Side-chain swaps in an antibody against a helix-turn-helix regulator

An arginine on one helix of the target lay between the two antibody chains, with a methionine from one against it and an aspartate from the other pairing with its charge. The target was a helix-turn-helix transcriptional regulator from Actinomycetes, and the binder was an antibody Fv. Every structure and outcome described here came from computation, and none was measured.

Target sequence: MEQPDRTDPGLAAVLHALGDPVRLDLVRRMAGNGECTCSPDGLGVPRSTLSNHWRILREAGITRTRRDGKARLMTLRRADLDTRFPGLLAAVLAENGRRTH

Starting binder: VH: EVQLVESGGGLVQPGGSLRLSCAASGFTFSHYGMNWVRQAPGKGLEWVGQIRNEDYSYTTHYAESVKGRFTISRDDSKNSLYLQMNSLKTEDTAVYYCARLNQMSPHGGYWGQGTTVTVSS VL: DIVMTQTPLSLSVTPGQPASISCKSSQSLRDSLLFIALNWVLQKPGQSPQRLIYEASNRSSGVPDRFSGSGSGTDFTLKISRVEAEDVGVYYCMQGLGNITFGQGTKLEIK

This is the structural model for those sequences.
């Protein structure tokens, strides 16, 4: 079960968090491919570059992080987003249907 | 434990049709895009196509070699993936695998055992 | 479609010795998230394929640490530090950036 902070962020905060190309692509990745490792070591990207994006998504209530051994795995809070904002995730992902991945 | 089990393979004449099924278990099927990959006898792996999940409106993509002849579908309520193959050719002879690919996680890249399709006169 | 080219296509190795397999892609496999859409897959004789490496260098769960992947952009390498009998099979690189494509495969045998 998800454990949001004291109050789940409203629509404006969620839209602000999604208003970045990197964070949109992270959401698209998790929406189609499930959980995603938070570790940057195998990605060739400095940890600090991605860690702020993970934090912004987490604090906006879009994702949650779980520990699995040494790995930290991020997933979408899909059920919560669909309940609070019906149709939002689908609308965000509609643009992605035009990409090659 | 993630499991993918293909079925429906068999012998079919050129021009015929065949429908393959893949039963999925051990994961939330509706959260993932799914793929078909085939392997002709003695040959390498060839991607056939994919179907994305509901968040991507179940969009499909196909290898050029099968476009227009094959249709991928899914039924999330039955945790099942399907491949409808029409206008079959001898070059479609292969083992067909159901696969969950592209996971950026230690827990990903799962394949079924395969089902054999033989297209011959 | 992104063309994946493997070398060598066949490799015969004495047990305990290292092995190295190269994969080159026709375009960069770094996606918009700066992730590398390169996987290594092993198909042992008579078995279904299994993923060894995702994102160029990360081992899948349960894969021994004698397997390592490296590379970025278009040039990728899979190394086995000490080949064992159970490592025989065909190794494929696989790109997941566009429509999935595989390399031709590298058959590894024990001599």
């Amino acid at each position: 079960m998800e454990q949001p902070d004291r109050t789940d962020p409203g629509l404006a905060a969620v839209l602000h968090a999604l208003g970045d190309p990197v964070r949109l692509d992270l959401v698209r990745r998790m929406a189609g491919n499930g959980e995603c490792t938070c570790s940057p070591d195998g990605l060739g990207v400095p940890r600090s570059t991605l860690s702020n994006h993970w934090r912004i998504l987490r604090e906006a209530g879009i994702t949650r992080t779980r520990r699995d051994g040494k790995a930290r795995l991020m997933t979408l809070r899909r059920a919560d987003l669909d309940t609070r904002f019906p149709g939002l995730l689908a609308a965000v992902l509609a643009e992605n249907g035009r990409r090659t991945h | 434990e993630v499991q993918l089990v293909e079925s429906g393979g068999g012998l079919v004449q050129p021009g015929g049709s065949l429908r393959l099924s893949c039963a999925a278990s051990g994961f939330t099927f509706s959260h993932y895009g799914m793929n078909w990959v085939r392997q002709a006898p003695g040959k390498g792996l060839e991607w056939v196509g994919q179907i994305r999940n509901e968040d991507y409106s179940y969009t499909t993509h196909y290898a050029e070699s099968v476009k227009g002849r094959f249709t991928i579908s899914r039924d999330d309520s039955k945790n099942s993936l399907y491949l409808q193959m029409n206008s079959l050719k001898t070059e479609d002879t292969a083992v067909y695998y159901c696969a969950r690919l592209n996971q950026m996680s230690p827990h990903g890249g799962y394949w079924g055992q395969g089902t054999t399709v033989t297209v011959s006169s | 479609d992104i063309v994946m080219t493997q070398t060598p296509l066949s490799l015969s190795v004495t047990p305990g010795q290292p092995a190295s397999i190269s994969c080159k892609s026709s375009q960069s496999l770094r996606d918009s998230l700066l992730f590398i859409a390169l996987n290594w897959v092993l198909q042992k004789p008579g078995q279904s394929p299994q993923r060894l490496i995702y994102e160029a260098s990360n081992r899948s769960s349960g894969v021994p640490d004698r397997f390592s992947g490296s590379g970025s952009g278009t040039d990728f390498t899979l190394k086995i530090s000490r080949v064992e009998a159970e490592d025989v099979g065909v190794y494929y690189c696989m790109q997941g950036l566009g429509n999935i494509t595989f390399g031709q495969g590298t058959k590894l045998e024990i001599k």

Binder residues are marked HC for the heavy chain or LC for the light chain, and unmarked residues belong to the target. Numbering is sequential along each chain and follows no antibody scheme.

The first mutant changed LC leucine 33 to arginine in CDR-L1, where the leucine had rested on the target's helical Val22, Asp25 and Leu26. Prediction placed it below the starting design, which remained the running best. No reliable binding arrangement emerged. A long, positive side chain probably suited this partly nonpolar patch near Arg29 poorly.

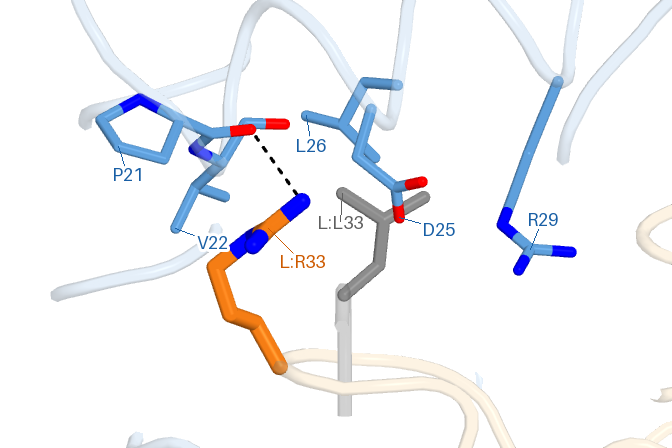
LC leucine 33 (gray) to arginine (orange), with target Val22, Asp25, Leu26 and Arg29 in blue. In every panel, a dashed line is a polar contact in that particular model; a bond that most other predictions lack is treated as absent in the text.

The next mutant combined HC tyrosine 56 to phenylalanine in CDR-H2 with HC serine 105 to isoleucine in CDR-H3. The tyrosine had hydrogen-bonded to the Arg28 backbone and lain against Arg28, Ala31 and Gly32, while the serine had hydrogen-bonded to Glu35. The pair was expected to come out far behind the running best. The complex could not be modelled with confidence. Each swap removed a hydroxyl, so lost hydrogen bonds were a plausible cause, though neither swap could be blamed alone.

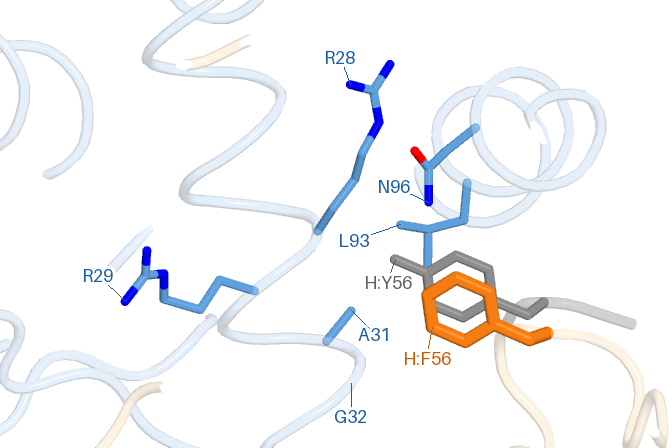
HC tyrosine 56 to phenylalanine, beside target Arg28, Ala31 and Gly32.

HC tyrosine 56 to alanine was then paired with HC methionine 104 to glycine. The tyrosine had covered Arg28, Ala31 and Gly32, and the CDR-H3 methionine had touched Arg29 and Cys36 while bonding backbone to backbone with Thr37. In the model, this looked like a large step backward. The binder found no dependable position, perhaps because removing both large side chains left too little surface to bury.

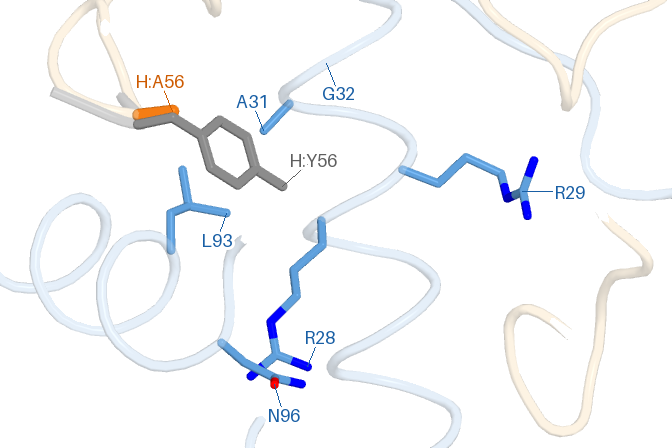
HC tyrosine 56 to alanine, beside target Arg28, Ala31 and Gly32.

LC leucine 33 to histidine revisited the contact with Val22, Asp25 and Leu26. This variant was predicted to bind about as well as the running best and was not kept. The histidine touched only Val22, and HC His31 gained a backbone hydrogen bond with Gly34. The position apparently tolerated a mostly neutral ring more readily than arginine.

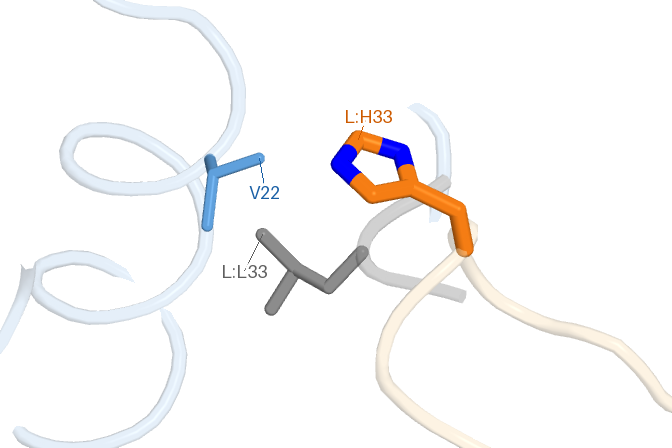
LC leucine 33 to histidine near target Val22, with the old binder laid onto the new pose.

Next door, LC serine 32 to isoleucine replaced a residue that had only grazed Asp25. The swap yielded a far looser predicted binder, with no trustworthy placement on the target. A bulky, branched side chain may have crowded the loop against the helix.

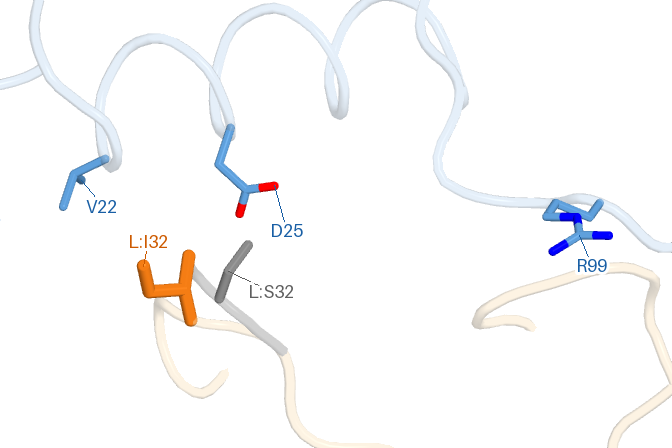
LC serine 32 to isoleucine, near target Val22, Asp25 and Arg99.

HC aspartate 55 to alanine in CDR-H2 came together with LC glycine 98 to serine in CDR-L3. The aspartate had formed a salt bridge with Arg78 and touched Leu93, and the glycine had brushed Thr100. Computation placed this mutant above the running best, and both swaps were carried forward. HC Ala55 settled against Ala31, LC Ser98 made no lasting contact, and LC Ser32 gained a hydrogen bond to Arg29. The salt bridge thus seemed dispensable, although the gain could not be assigned to either swap.

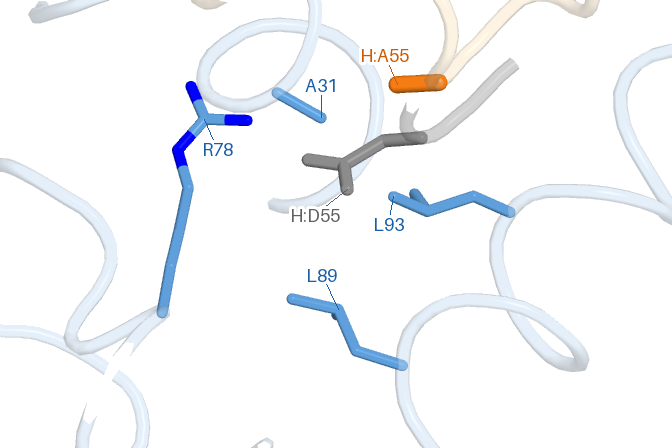
HC aspartate 55 to alanine, among target Ala31, Arg78 and Leu93.

LC leucine 97 to valine shortened a CDR-L3 residue that had no consistent contact with the target. It was expected to come out ahead and became the running best. The valine only brushed Thr100, but the binder shifted. HC Tyr56 gained contact with Ala31 and Leu93, and LC Leu34 with Val22, while HC Pro106 left Leu73 and LC Leu33 left Asp25 and Leu26. The benefit probably came indirectly, through this reseating.

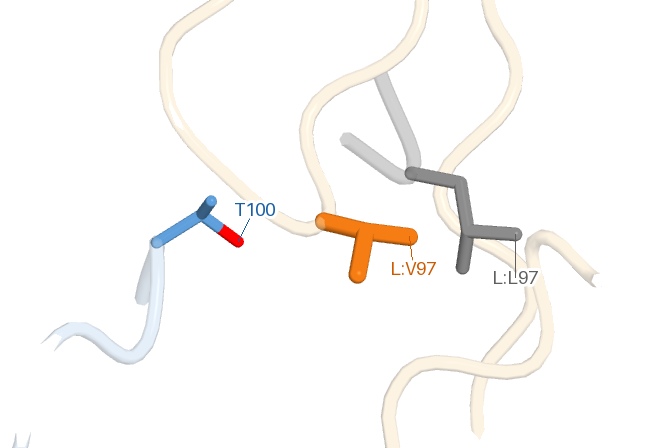
LC leucine 97 to valine, near target Thr100.

LC glycine 96 to aspartate put a charge into the same loop, where the glycine had just reached His101. The prediction looked like a wash, and the glycine stayed. A backbone hydrogen bond to Thr100 appeared, perhaps offset by the cost of drawing a charge away from water.

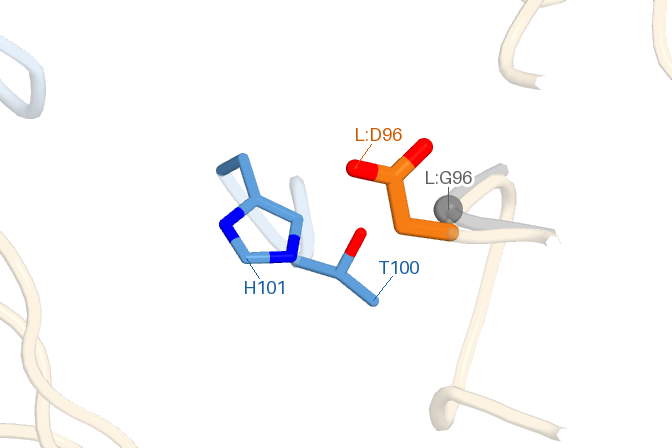
LC glycine 96 to aspartate, near target Thr100 and His101.

Another mutant joined HC arginine 52 to lysine in CDR-H2 with LC asparagine 99 to leucine in CDR-L3. Both old residues had skimmed the target's C-terminal tail, the arginine at Asn96, Gly97, Arg99 and His101 and the asparagine at Thr100. The variant was computed to bind about as well as the running best and was set aside. Neither new residue held a steady contact, suggesting that those light touches had contributed little.

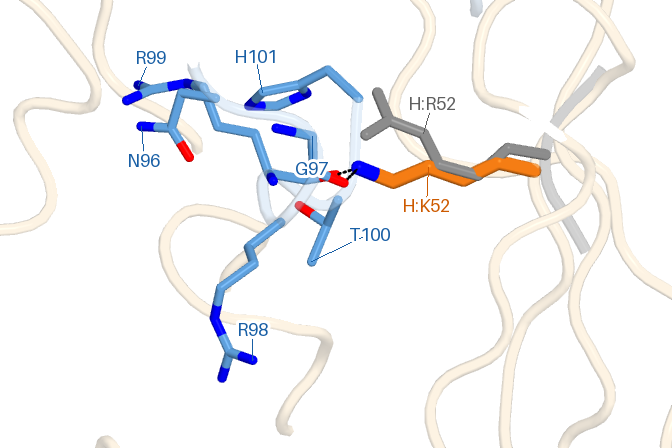
HC arginine 52 to lysine, beside target Asn96 through His101.

HC histidine 31 to aspartate in CDR-H1 was tried with HC asparagine 102 to aspartate in CDR-H3. The histidine had leaned on Arg78 and shared a backbone hydrogen bond with Gly34, and the asparagine had grazed Asn33 and His101. Together the swaps yielded a predicted binder equivalent to the running best, and neither was kept. HC Asp31 lost Arg78 but made backbone bonds with both Asn33 and Gly34, while HC Asp102 grazed only Asn33. Gains and losses may have cancelled.

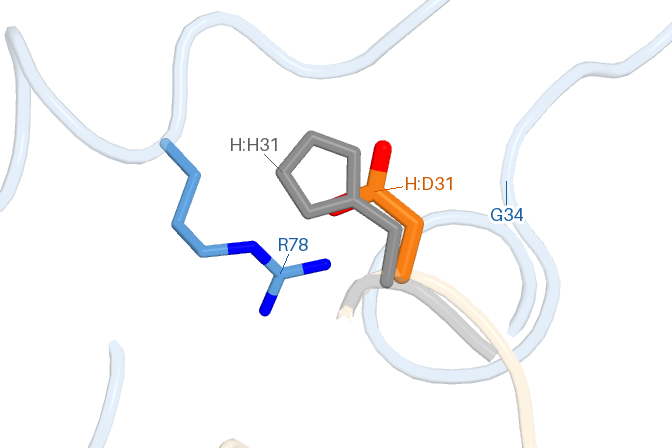
HC histidine 31 to aspartate in the paired mutant, near target Gly34 and Arg78.

LC alanine 37 to phenylalanine enlarged a CDR-L1 residue that had no regular partner on the target. Modelling placed it below the running best. The ring reached His101, and LC Leu33 gained contact with Asp25, Leu26 and Arg29. However, HC Tyr56 lost Leu93, LC Leu34 lost Val22, and LC Ser32 lost a hydrogen bond to Asp25. Making room for the ring apparently cost more than it returned.

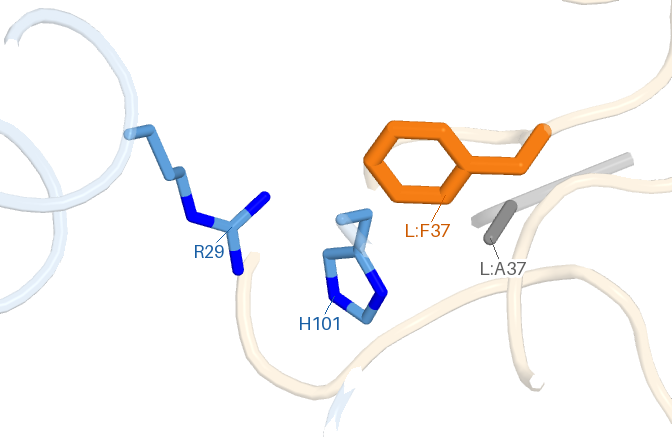
LC alanine 37 to phenylalanine, near target Arg29 and His101.

LC phenylalanine 35 to glutamine replaced a CDR-L1 ring that had lain against Leu26 and Arg29. This mutant was expected to fall far behind the running best. No convincing complex formed in the model, probably because a flexible, polar amide could not cover the leucine and the arginine's hydrocarbon stem as the ring had.

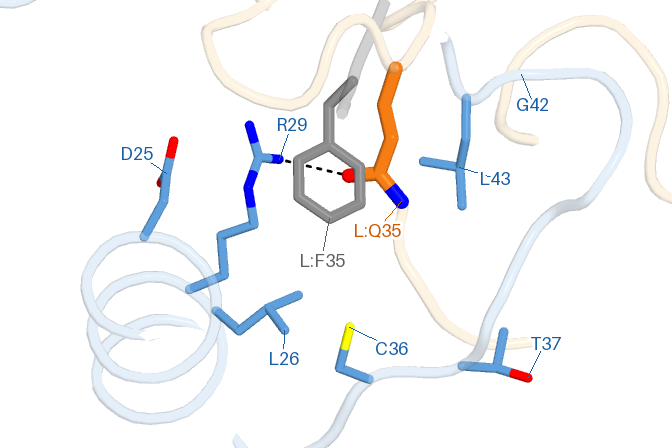
LC phenylalanine 35 to glutamine, among target Leu26, Arg29 and Leu43.

HC histidine 31 to aspartate was then made alone, again replacing the residue that had touched Arg78 and bonded to Gly34. In prediction it looked like a step backward. Backbone bonds to Asn33 and Gly34 formed as before, but seemingly did not repay the lost packing against Arg78. By comparison, HC Asp102 may have offset this cost in the paired mutant, although its contacts did not show how.

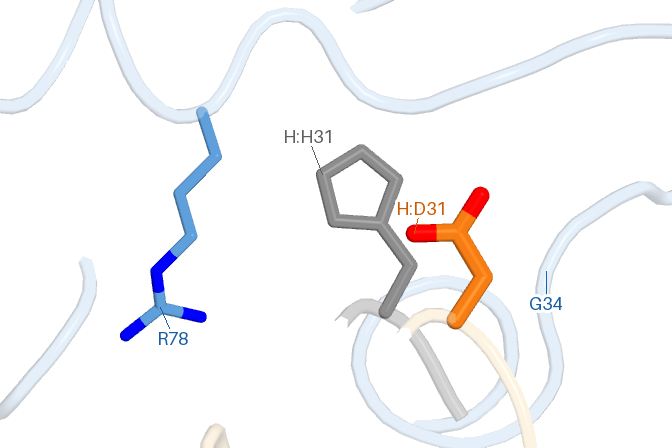
HC histidine 31 to aspartate alone, near target Gly34 and Arg78.

HC glycine 33 to glutamine added a side chain where CDR-H1 had bonded backbone to backbone with Gly32. The variant was predicted to bind better and became the running best. The glutamine kept that bond and also lay against Gly32, while LC Phe35 gained contact with Leu43. A target glycine leaves its backbone exposed, and the new side chain probably helped by covering it.

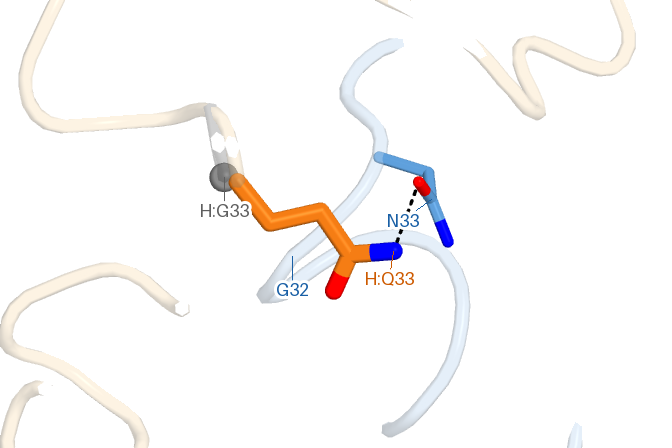
HC glycine 33 to glutamine, beside target Gly32 and Asn33.

LC serine 32 to alanine altered a residue that by then hydrogen-bonded to Asp25 and Arg29. It yielded a modelled binder equivalent to the running best, and the serine stayed. The alanine lost both bonds and simply rested on Asp25. Taken with the isoleucine mutant, made in an earlier background, this suggested that small size mattered more here than hydrogen bonding.

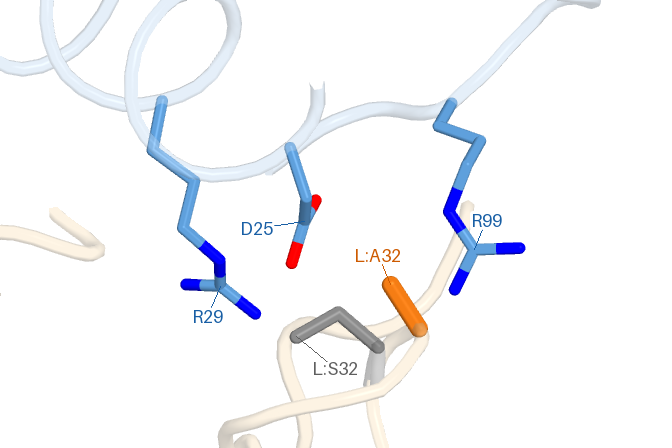
LC serine 32 to alanine, near target Asp25, Arg29 and Arg99.

The overall best design carried HC glycine 33 to glutamine, HC aspartate 55 to alanine, LC leucine 97 to valine and LC glycine 98 to serine. It was predicted to bind far better than the start, and its interface was modelled with confidence.

Final binder: VH: EVQLVESGGGLVQPGGSLRLSCAASGFTFSHYQMNWVRQAPGKGLEWVGQIRNEAYSYTTHYAESVKGRFTISRDDSKNSLYLQMNSLKTEDTAVYYCARLNQMSPHGGYWGQGTTVTVSS VL: DIVMTQTPLSLSVTPGQPASISCKSSQSLRDSLLFIALNWVLQKPGQSPQRLIYEASNRSSGVPDRFSGSGSGTDFTLKISRVEAEDVGVYYCMQGVSNITFGQGTKLEIK

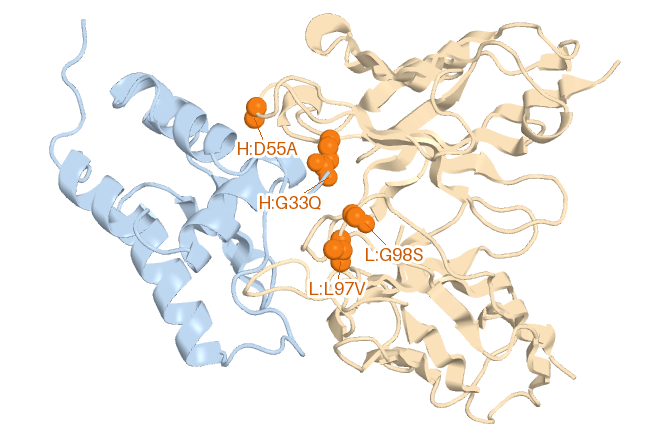
The whole final complex, with the target pale blue, the binder pale orange and the side chains that differ from the start as orange spheres.

The predictions favored a binder that enclosed the Arg29 helix and the loop after it. In the light chain, that meant an acid at LC 31 to pair with Arg29, an aromatic ring at LC 35 against Leu26, Arg29 and Leu43, and leucines at LC 33 and LC 34 around Val22, with histidine tolerated at LC 33. In the heavy chain, it meant glutamine at HC 33 over Gly32 and histidine in preference to aspartate at HC 31. HC Tyr56, HC Met104 and HC Ser105 supplied packing and hydrogen bonds from Arg28 to Thr37, though they were only ever changed in pairs.

The predictions disfavored arginine at LC 33, bulk at LC 32 or LC 37, and a polar amide in place of the LC 35 ring. They did not require a salt bridge to Arg78, and added hydrogen bonds did not by themselves improve a design. Close fit around the helix and its adjoining loop appeared to count for most.